# Minibinder variants against a flatworm HSac2 domain-containing protein

The binder covered a largely hydrophobic surface, formed by two helical segments and their neighbouring loops, on an HSac2 domain-containing protein from Platyhelminthes. Nothing was assayed, and all structures and effects on binding were computed.

Target sequence: MNFSEVLKKIPTPQVSMPHIPQLPKLNVSSGKEDLGKPPISMTQEDMQQLIHNIGESVLIPEDGAFVALWILTLIDHWNNEHERVIILTERNFYILRYDFLQCRIRDSRRIGLGQVTSVVTGPLVFPSKSLMPIRSSPGVQMKWGDDTDVKLVQKWNPLCRSLPYATLTHHPAYSKRDQLPPRQGEVPGAGFENASNPVALYDVNNFLCALKEACVGTNVQFSSGDIIIESYGNLGSVVFNQTSLGFTKTKVATPAT

Starting binder, 84 residues: SMYEFGLRDELRAVVEEVMSRMPESLYQEAYRQTRDGELTSDVVLKEIDEKVEPFDLVSETDFLMLVVFYFIVEELAEIIEAEQ

Predicted structure:
């Protein structure tokens, strides 16, 4: 497969000036997943729509009772941060990609609590030779599969959302919790109390407490320790710097005809 | 056109730079998997195809990392073939 054939298999923008590649600018946002509204802006109406969508499209009878929801930060295997709606039921854990601008679920993943093998809590750290900035927020890493079976193509893929683990931390709005007013209005129902409490809604430790309760009677191993964020960030930086600015910074004198 | 040739040159340069900066363990794993047939350009292309539909949710850098990886695997396959 040559370069031209690869470009044909994926949606590609028009090839532009040699110094600024336009792949894949037409269909992607800058930075990581930008799913609409800023993290600190969520109305009561937005929350009620989210809760409705969860009940309509996500939950199944096999869940048992709904326990709670959170809006947390997921840290992927490339050290990118994503906003995720986290749901806990009696039997299942969910990770939702939710578009708050369009009020729609882009993707959901259901993990049975009986499939979870370990939960590690503790500081988020980088490998010893990393120059990445230190995070001060605590982490929760859940595993439900053997990560030694993860293929290199999956590890290289920054878009892979099927890894058998997830790393969670506080939502950015948690750091500004003292500045957020309590939501006014009725709580939408049992298990949705977090929707009106921004301290709990964005708090990974609140999630951890509920997870521990839900996992009573399961074989999940809860432990404390450093959570190492493996990162290929140096390689991504090479691609970002060179494709965003290009290797050619001078004008092309005249295009060949 | 001249713009199409310029894009190929920039991507080739990015591929070479990434390959030169890969940690040795990562390079050796990619080399071994390519030699053994576990990692091919078709495997990478299939991974890219699985991500096509939500392109409005993909950053430019993340997408180009997959394209770069495709060409890294192509280059490794050529290196391995030349060594036979």
């Amino acid at each position: 497969m040559n370069f031209s054939e690869v470009l044909k298999k994926i949606p590609t923008p028009q090839v532009s000036m040699p110094h600024i590649p336009q792949l894949p600018k037409l269909n992607v946002s800058s930075g990581k997943e930008d799913l609409g509204k800023p993290p600190i802006s969520m109305t009561q109406e937005d929350m009620q729509q989210l809760i409705h969508n969860i009940g309509e499209s996500v939950l199944i009878p096999e869940d048992g009772a709904f326990v709670a929801l959170w809006i947390l930060t997921l840290i992927d295997h490339w050290n990118n941060e994503h906003e995720r709606v986290i749901i806990l039921t009696e039997r299942n854990f969910y990770i939702l990609r939710y578009d708050f601008l369009q009020c729609r679920i882009r993707d959901s993943r259901r993990i049975g609590l009986g499939q979870v093998t370990s939960v590690v809590t503790g500081p988020l750290v980088f490998p010893s030779k990393s120059l990445m900035p230190i995070r001060s927020s605590p982490g929760v890493q859940m595993k439900w599969g053997d990560d030694t079976d993860v293929k290199l193509v999956q590890k290289w893929n920054p878009l892979c959302r099927s890894l058998p683990y997830a790393t969670l931390t506080h939502h950015p709005a948690y750091s500004k919790r003292d500045q957020l007013p309590p939501r006014q209005g009725e709580v939408p129902g049992a298990g949705f109390e977090n929707a009106s409490n921004p301290v709990a809604l964005y708090d990974v430790n609140n999630f951890l407490c509920a997870l521990k309760e839900a996992c009573v009677g399961t074989n999940v191993q809860f432990s404390s320790g450093d959570i190492i964020i493996e990162s290929y960030g140096n390689l991504g930086s090479v691609v970002f710097n060179q494709t965003s600015l290009g290797f050619t910074k001078t004008k092309v004198a005249t295009p060949a005809t | 056109s001249m713009y199409e040739f310029g894009l190929r040159d920039e991507l080739r340069a990015v591929v070479e730079e990434v390959m030169s900066r890969m940690p040795e363990s990562l390079y050796q794993e990619a080399y071994r998997q390519t030699r053994d047939g576990e990692l091919t350009s078709d495997v990478v292309l299939k991974e890219i195809d699985e991500k096509v539909e939500p392109f409005d949710l993909v950053s430019e850098t993340d997408f180009l990392m997959l394209v770069v990886f495709y060409f890294i695997v192509e280059e490794l396959a050529e290196i391995i073939e030349a060594e036979q």

Target Leu152, Val153 and Trp156 lined one side of the site, followed by a loop carrying Asn157, Pro158 and Leu159. Target Leu235, Val238 and Val239 lined the other, and the binder's fourth helix touched both sides. Each candidate was made from the working design, the best so far, and compared with it.

1. The binder received lysine in place of Leu7, glutamate in place of Gln33 and leucine in place of Phe69. Leu7, on its strand, had no steady partner; Gln33, on helix 2, touched target Leu152; and Phe69, on helix 4, lay against target Leu152, Val153 and Trp156. Predicted affinity turned out far lower, and the binder could not be placed reliably. Shrinking the aromatic side chain may have loosened the hydrophobic contact, though that change was not isolated.

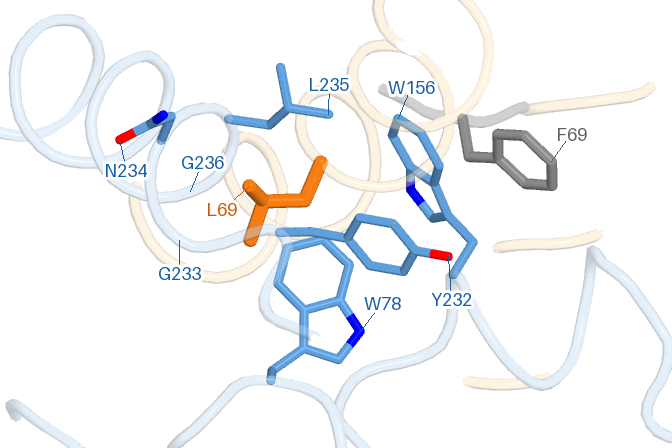
Leucine (orange) in place of binder Phe69 (gray), overlaid on the earlier pose, with target residues including Trp156 and Leu235 in blue. Dashes in these pictures mark polar contacts in a single prediction; some don't hold up in repeat predictions, and the text doesn't count them.

2. This candidate had arginine in place of Met2 and methionine in place of Glu10. Met2, in the opening loop, had no lasting contact, while Glu10, on helix 1, grazed target Gly246 and Phe247. The prediction made the pair a loser for binding. No dependable pose emerged, and the sparse original contacts did not explain the loss.

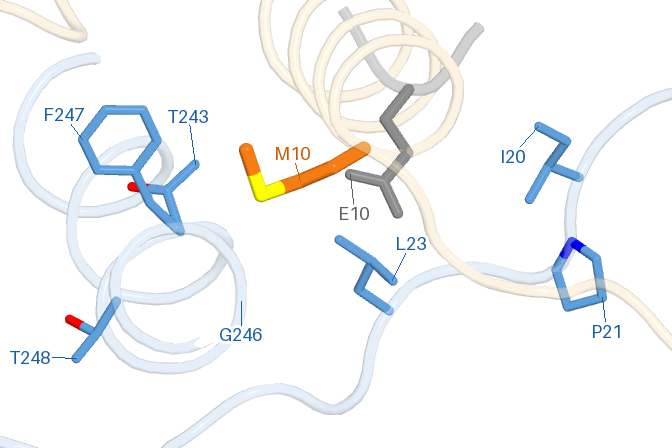
Methionine in place of binder Glu10, with target Gly246, Phe247 and Thr248.

3. Aspartate went in place of Glu10, at the fringe of target Gly246 and Phe247, and arginine in place of Phe71, which met target Phe3 from helix 4. Relative to the working design, the candidate was predicted to bind worse. Its position was uncertain, but putting a charge into an aromatic contact was a plausible cost.

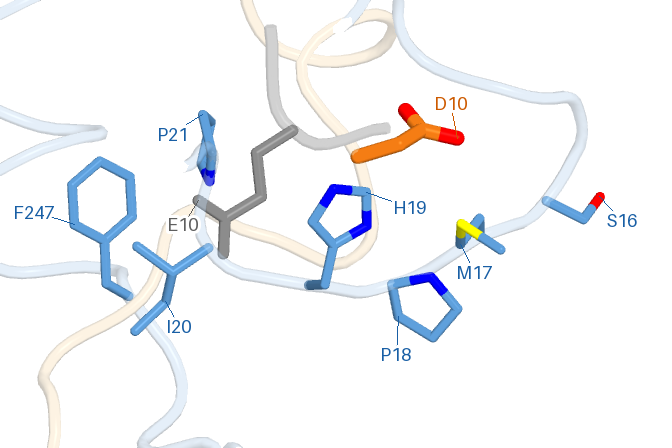
Aspartate in place of binder Glu10, with target Met17, His19 and Phe247.

4. Two loops changed, with glutamine in place of Tyr3 and tryptophan in place of Met22. Tyr3 had rested on target Met17, and Met22 had brushed target Trp156 and Leu235. Introduced into this binder, the pair was a setback for modelled binding. The new contacts were unresolved; either the lost tyrosine ring or crowding by the bulky indole could have contributed.

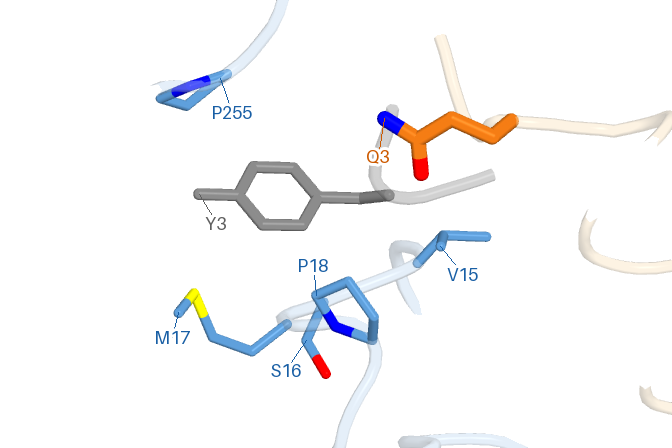
Glutamine in place of binder Tyr3, overlaid on the earlier pose, with target Val15 and Met17.

5. Helix 3 took arginine in place of Glu47 and phenylalanine in place of Lys51. Glu47 had touched target Val153 and hydrogen-bonded to target Asn157, while Lys51 only skimmed target Asn157 and Arg161. The computed call was far worse. No convincing complex formed, possibly because a reversed charge and an added ring disrupted the polar contact with target Asn157.

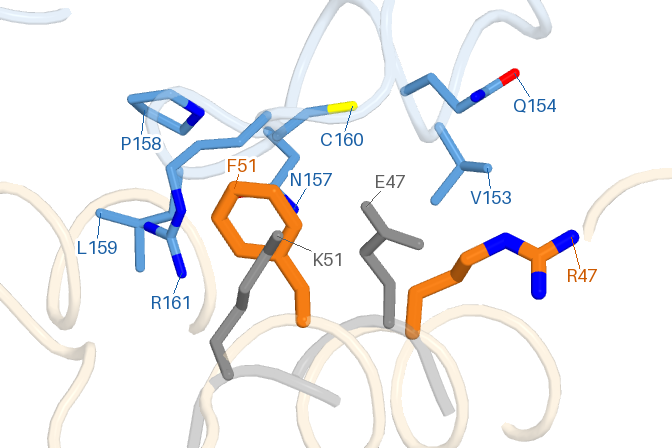
Arginine and phenylalanine in place of binder Glu47 and Lys51, overlaid on the earlier pose, with target Val153, Asn157 and Arg161.

6. The replacements were phenylalanine in place of both Val18 and Val58, and valine in place of Leu39. Val18, on helix 1, had sat against target Leu235 and Val238. In the binder's loops, Val58 had met target Leu159, and Leu39 had grazed target Leu152 and Val153. Modelled affinity came out much lower, without a trustworthy pose. The rings may have been too large for spaces that suited valine.

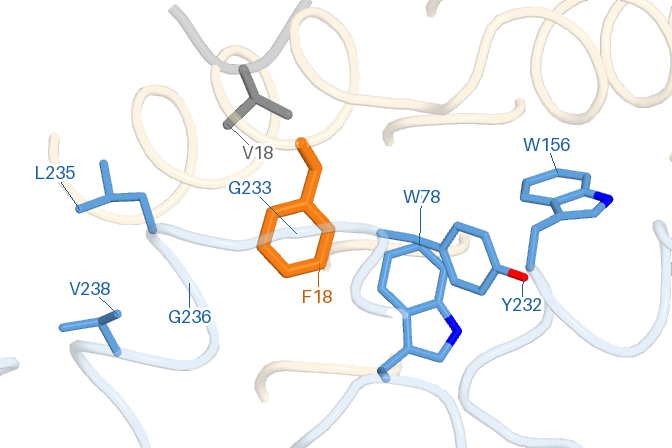
Phenylalanine in place of binder Val18, with target Trp156, Leu235 and Val238.

7. Tryptophan went in place of Glu17, which touched target Val238 from helix 1, and methionine in place of Ile48, a helix 3 residue with no steady target partner. This combination rated a loser for predicted binding. Its placement was unreliable and the cause unclear, and the starting binder remained the working design.

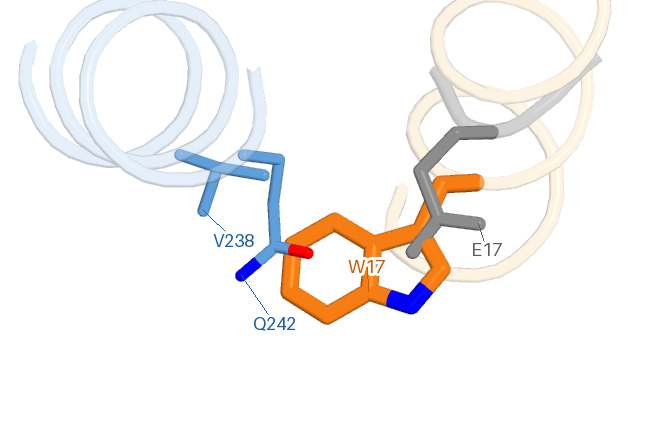
Tryptophan in place of binder Glu17, with target Val238 and Gln242.

8. This candidate carried aspartate in place of Glu47 and glutamate in place of Asp62. Glu47 had engaged target Val153 and Asn157, and Asp62, on helix 4, had touched target Pro158 and Leu159. Against the working design, it was expected to bind about the same, and it was not kept. Asp47 retained the Val153 contact and the hydrogen bond to Asn157, while Glu62 retained only Pro158. The pose shifted, bringing binder Lys51 to target Cys160 and Arg161 and binder Val58 to target Asn27, but parting binder Phe63 from target Ile10. Preserving both charges and the hydrogen bond probably made the exchange tolerable.

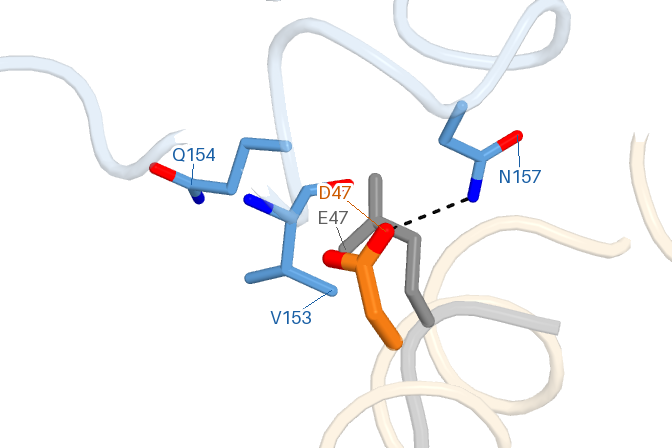
Aspartate in place of binder Glu47, with the old binder overlaid on the new pose beside target Val153, Gln154 and Asn157.

9. The binder took threonine in place of Lys51, aspartate in place of Leu57 and lysine in place of Met65. Lys51 had skimmed target Asn157 and Arg161, and loop residue Leu57 had no regular partner. Met65, on helix 4, had nestled among target Trp78, Trp156, Pro158, Leu235, Gly236 and Val239. Together these were a large improvement for predicted binding, and the candidate became the working design. In a shifted pose, Thr51 hydrogen-bonded to target Asn157 and touched Leu159, and Asp57 formed a salt bridge with target Arg97. Lys65 still met target Trp78, Pro158 and Val239, presumably through its hydrocarbon stem, and kept a backbone hydrogen bond to Trp156. The new polar pairings may have driven the gain, but no replacement could be credited alone.

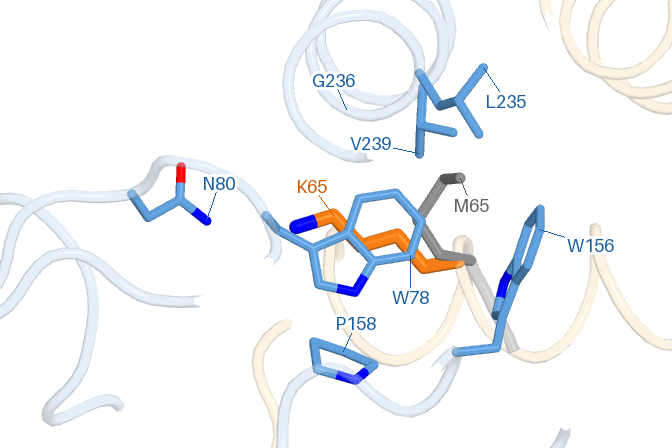
Lysine in place of binder Met65, with target Trp78, Trp156, Pro158 and Val239.

10. Lysine went in place of Leu39, which lightly touched target Leu152 and Val153, and aspartate in place of Glu60, which now met target Phe247 from helix 4. The predicted verdict was far worse. No pose was dependable; a charge beside hydrophobic side chains, or the shorter reach of aspartate, may have been responsible.

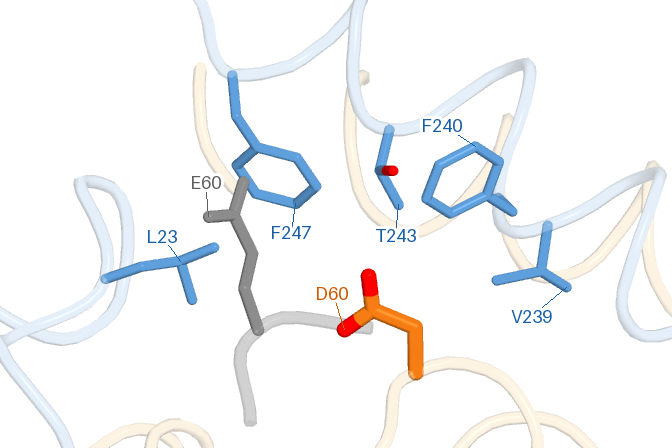
Aspartate in place of binder Glu60, overlaid on the earlier pose, with target Phe240, Thr243 and Phe247.

11. The candidate had asparagine in place of Ile48, still without a steady target contact, and isoleucine in place of Phe71, which lay against target Phe3, Leu7 and Ile10. Computed affinity turned out far lower, and the binding arrangement was uncertain. Losing the ring may have weakened that hydrophobic cluster, while a polar residue at position 48 may have disturbed the binder's own packing.

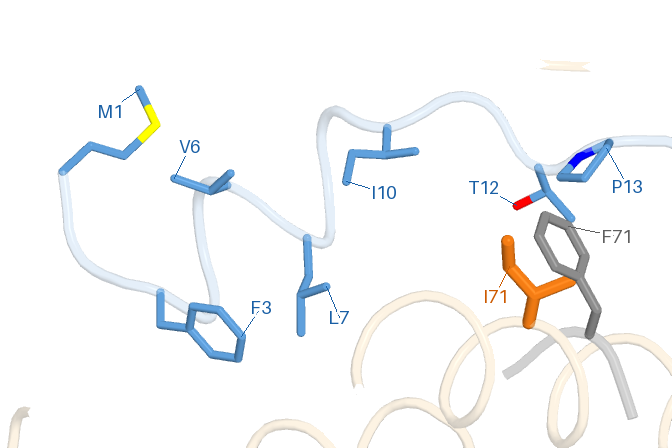
Isoleucine in place of binder Phe71, with target Phe3, Leu7 and Ile10.

12. Glutamate went in place of both Gly6, on the strand, and Pro54, on helix 3. Neither had held a steady target contact. The prediction made this a winner for binding, and it became the working design. Glu54 formed a salt bridge with target Arg161, and Glu6 made a backbone-to-backbone hydrogen bond with target Thr248. As the pose shifted, binder Glu4 and Met2 made similar bonds with target Thr250 and Val252, respectively, and Met2 also touched target Lys251. Replacing flexible glycine may have steadied the strand for pairing, though its share could not be separated from that of Glu54.

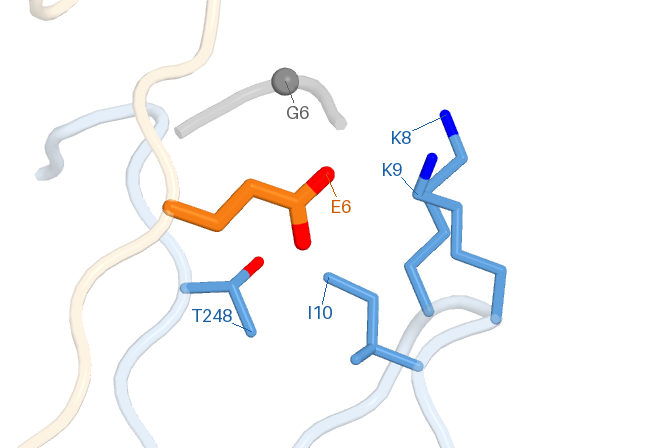
Glutamate in place of binder Gly6, with the old binder overlaid on the new pose beside target Lys8, Lys9, Ile10 and Thr248.

13. The replacements were alanine in place of Arg8, tyrosine in place of Arg21 and valine in place of Phe69. Loop residue Arg8 had hydrogen-bonded to target Gly246 and Thr248 and leaned on Phe247. Arg21, on helix 1, had touched target Val238, and Phe69 had covered target Leu152, Val153 and Trp156. Relative to the working design, the candidate was predicted to bind far worse. Ala8 had no steady partner, Tyr21 met target Asn234 instead, and Val69 reached only target Trp156. The binder shifted, and its Met2 and Glu4 lost their backbone bonds, suggesting that both strand pairing and hydrophobic coverage had suffered.

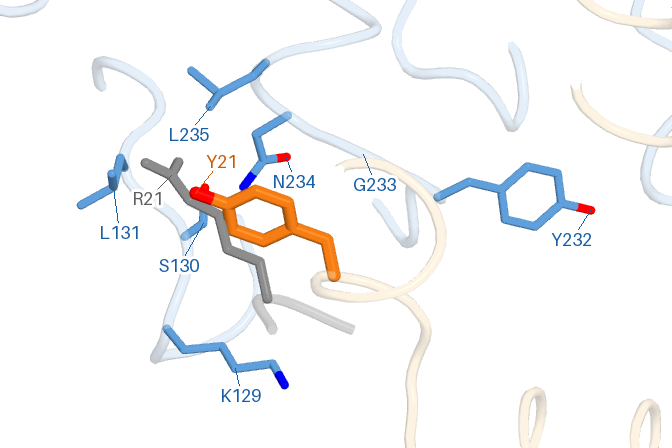
Tyrosine in place of binder Arg21, with target Tyr232, Asn234 and Leu235.

14. The binder received histidine in place of Tyr3, leucine in place of Phe5 and asparagine in place of Thr51. Tyr3 had brushed target Thr250 through Val252, and Phe5, on the strand, had rested on target Phe247 and Lys249. Thr51 had engaged target Asn157 and Leu159. In this binder, the set was a large setback for modelled binding. His3 and Leu5 held no steady contacts, and Asn51 kept target Leu159 but lost the hydrogen bond. The pose moved, and binder Met2 and Glu4 again came unpaired. The Phe5 ring may have helped hold the strand down, although it was never changed alone.

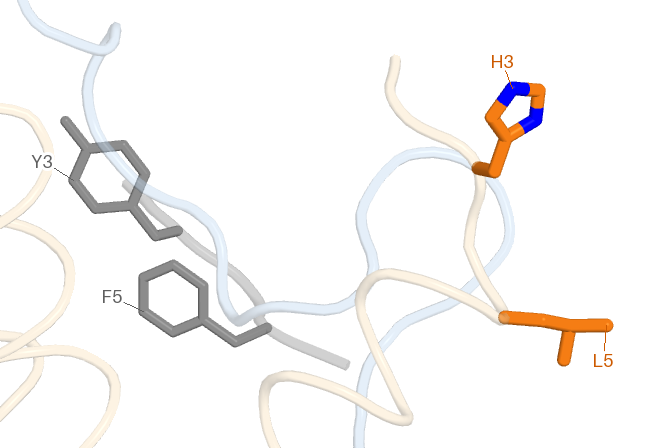
Histidine and leucine in place of binder Tyr3 and Phe5, with the old binder overlaid on the new pose.

The best design was candidate 12, which carried Glu6, Thr51, Glu54, Asp57 and Lys65. It was predicted to bind far better than the start, with a confidently modelled interface.

Final binder: SMYEFELRDELRAVVEEVMSRMPESLYQEAYRQTRDGELTSDVVLKEIDETVEEFDDVSETDFLKLVVFYFIVEELAEIIEAEQ

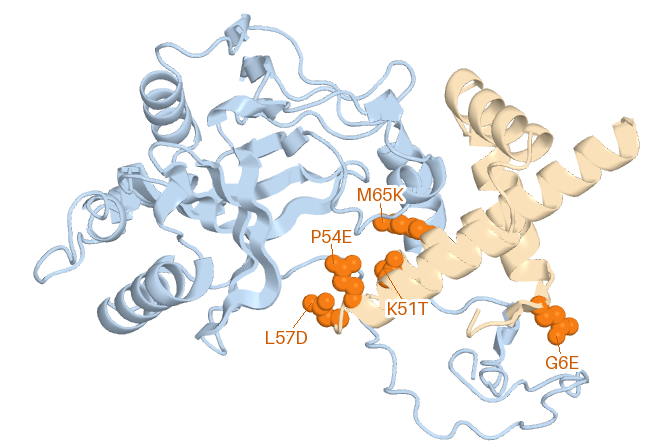
The whole final complex, with the target pale blue, the binder pale orange and the side chains that differ from the start as orange spheres.

The predictions favoured a hydrophobic centre, with an aromatic ring at binder position 69 over target Leu152, Val153 and Trp156, a compact side chain at 18 against target Leu235 and Val238, and a long one at 65, where lysine was accommodated. Around it they favoured an acid at binder position 47 and threonine at 51 to hydrogen-bond with target Asn157, an acid at 54 facing target Arg161, and acids at 56 and 57 by target Arg106 and Arg97. They also favoured backbone pairing between the binder's opening segment and target Gly246 through Val252, with binder Phe5 and Arg8 retained.

Changes to avoid, on these predictions, included removing the rings at binder positions 3, 5, 69 or 71, adding bulk at 18 and 58, reversing the charge at 47, and replacing Leu39 or Ile48. Every candidate combined replacements, so each preference for a single position remained an inference.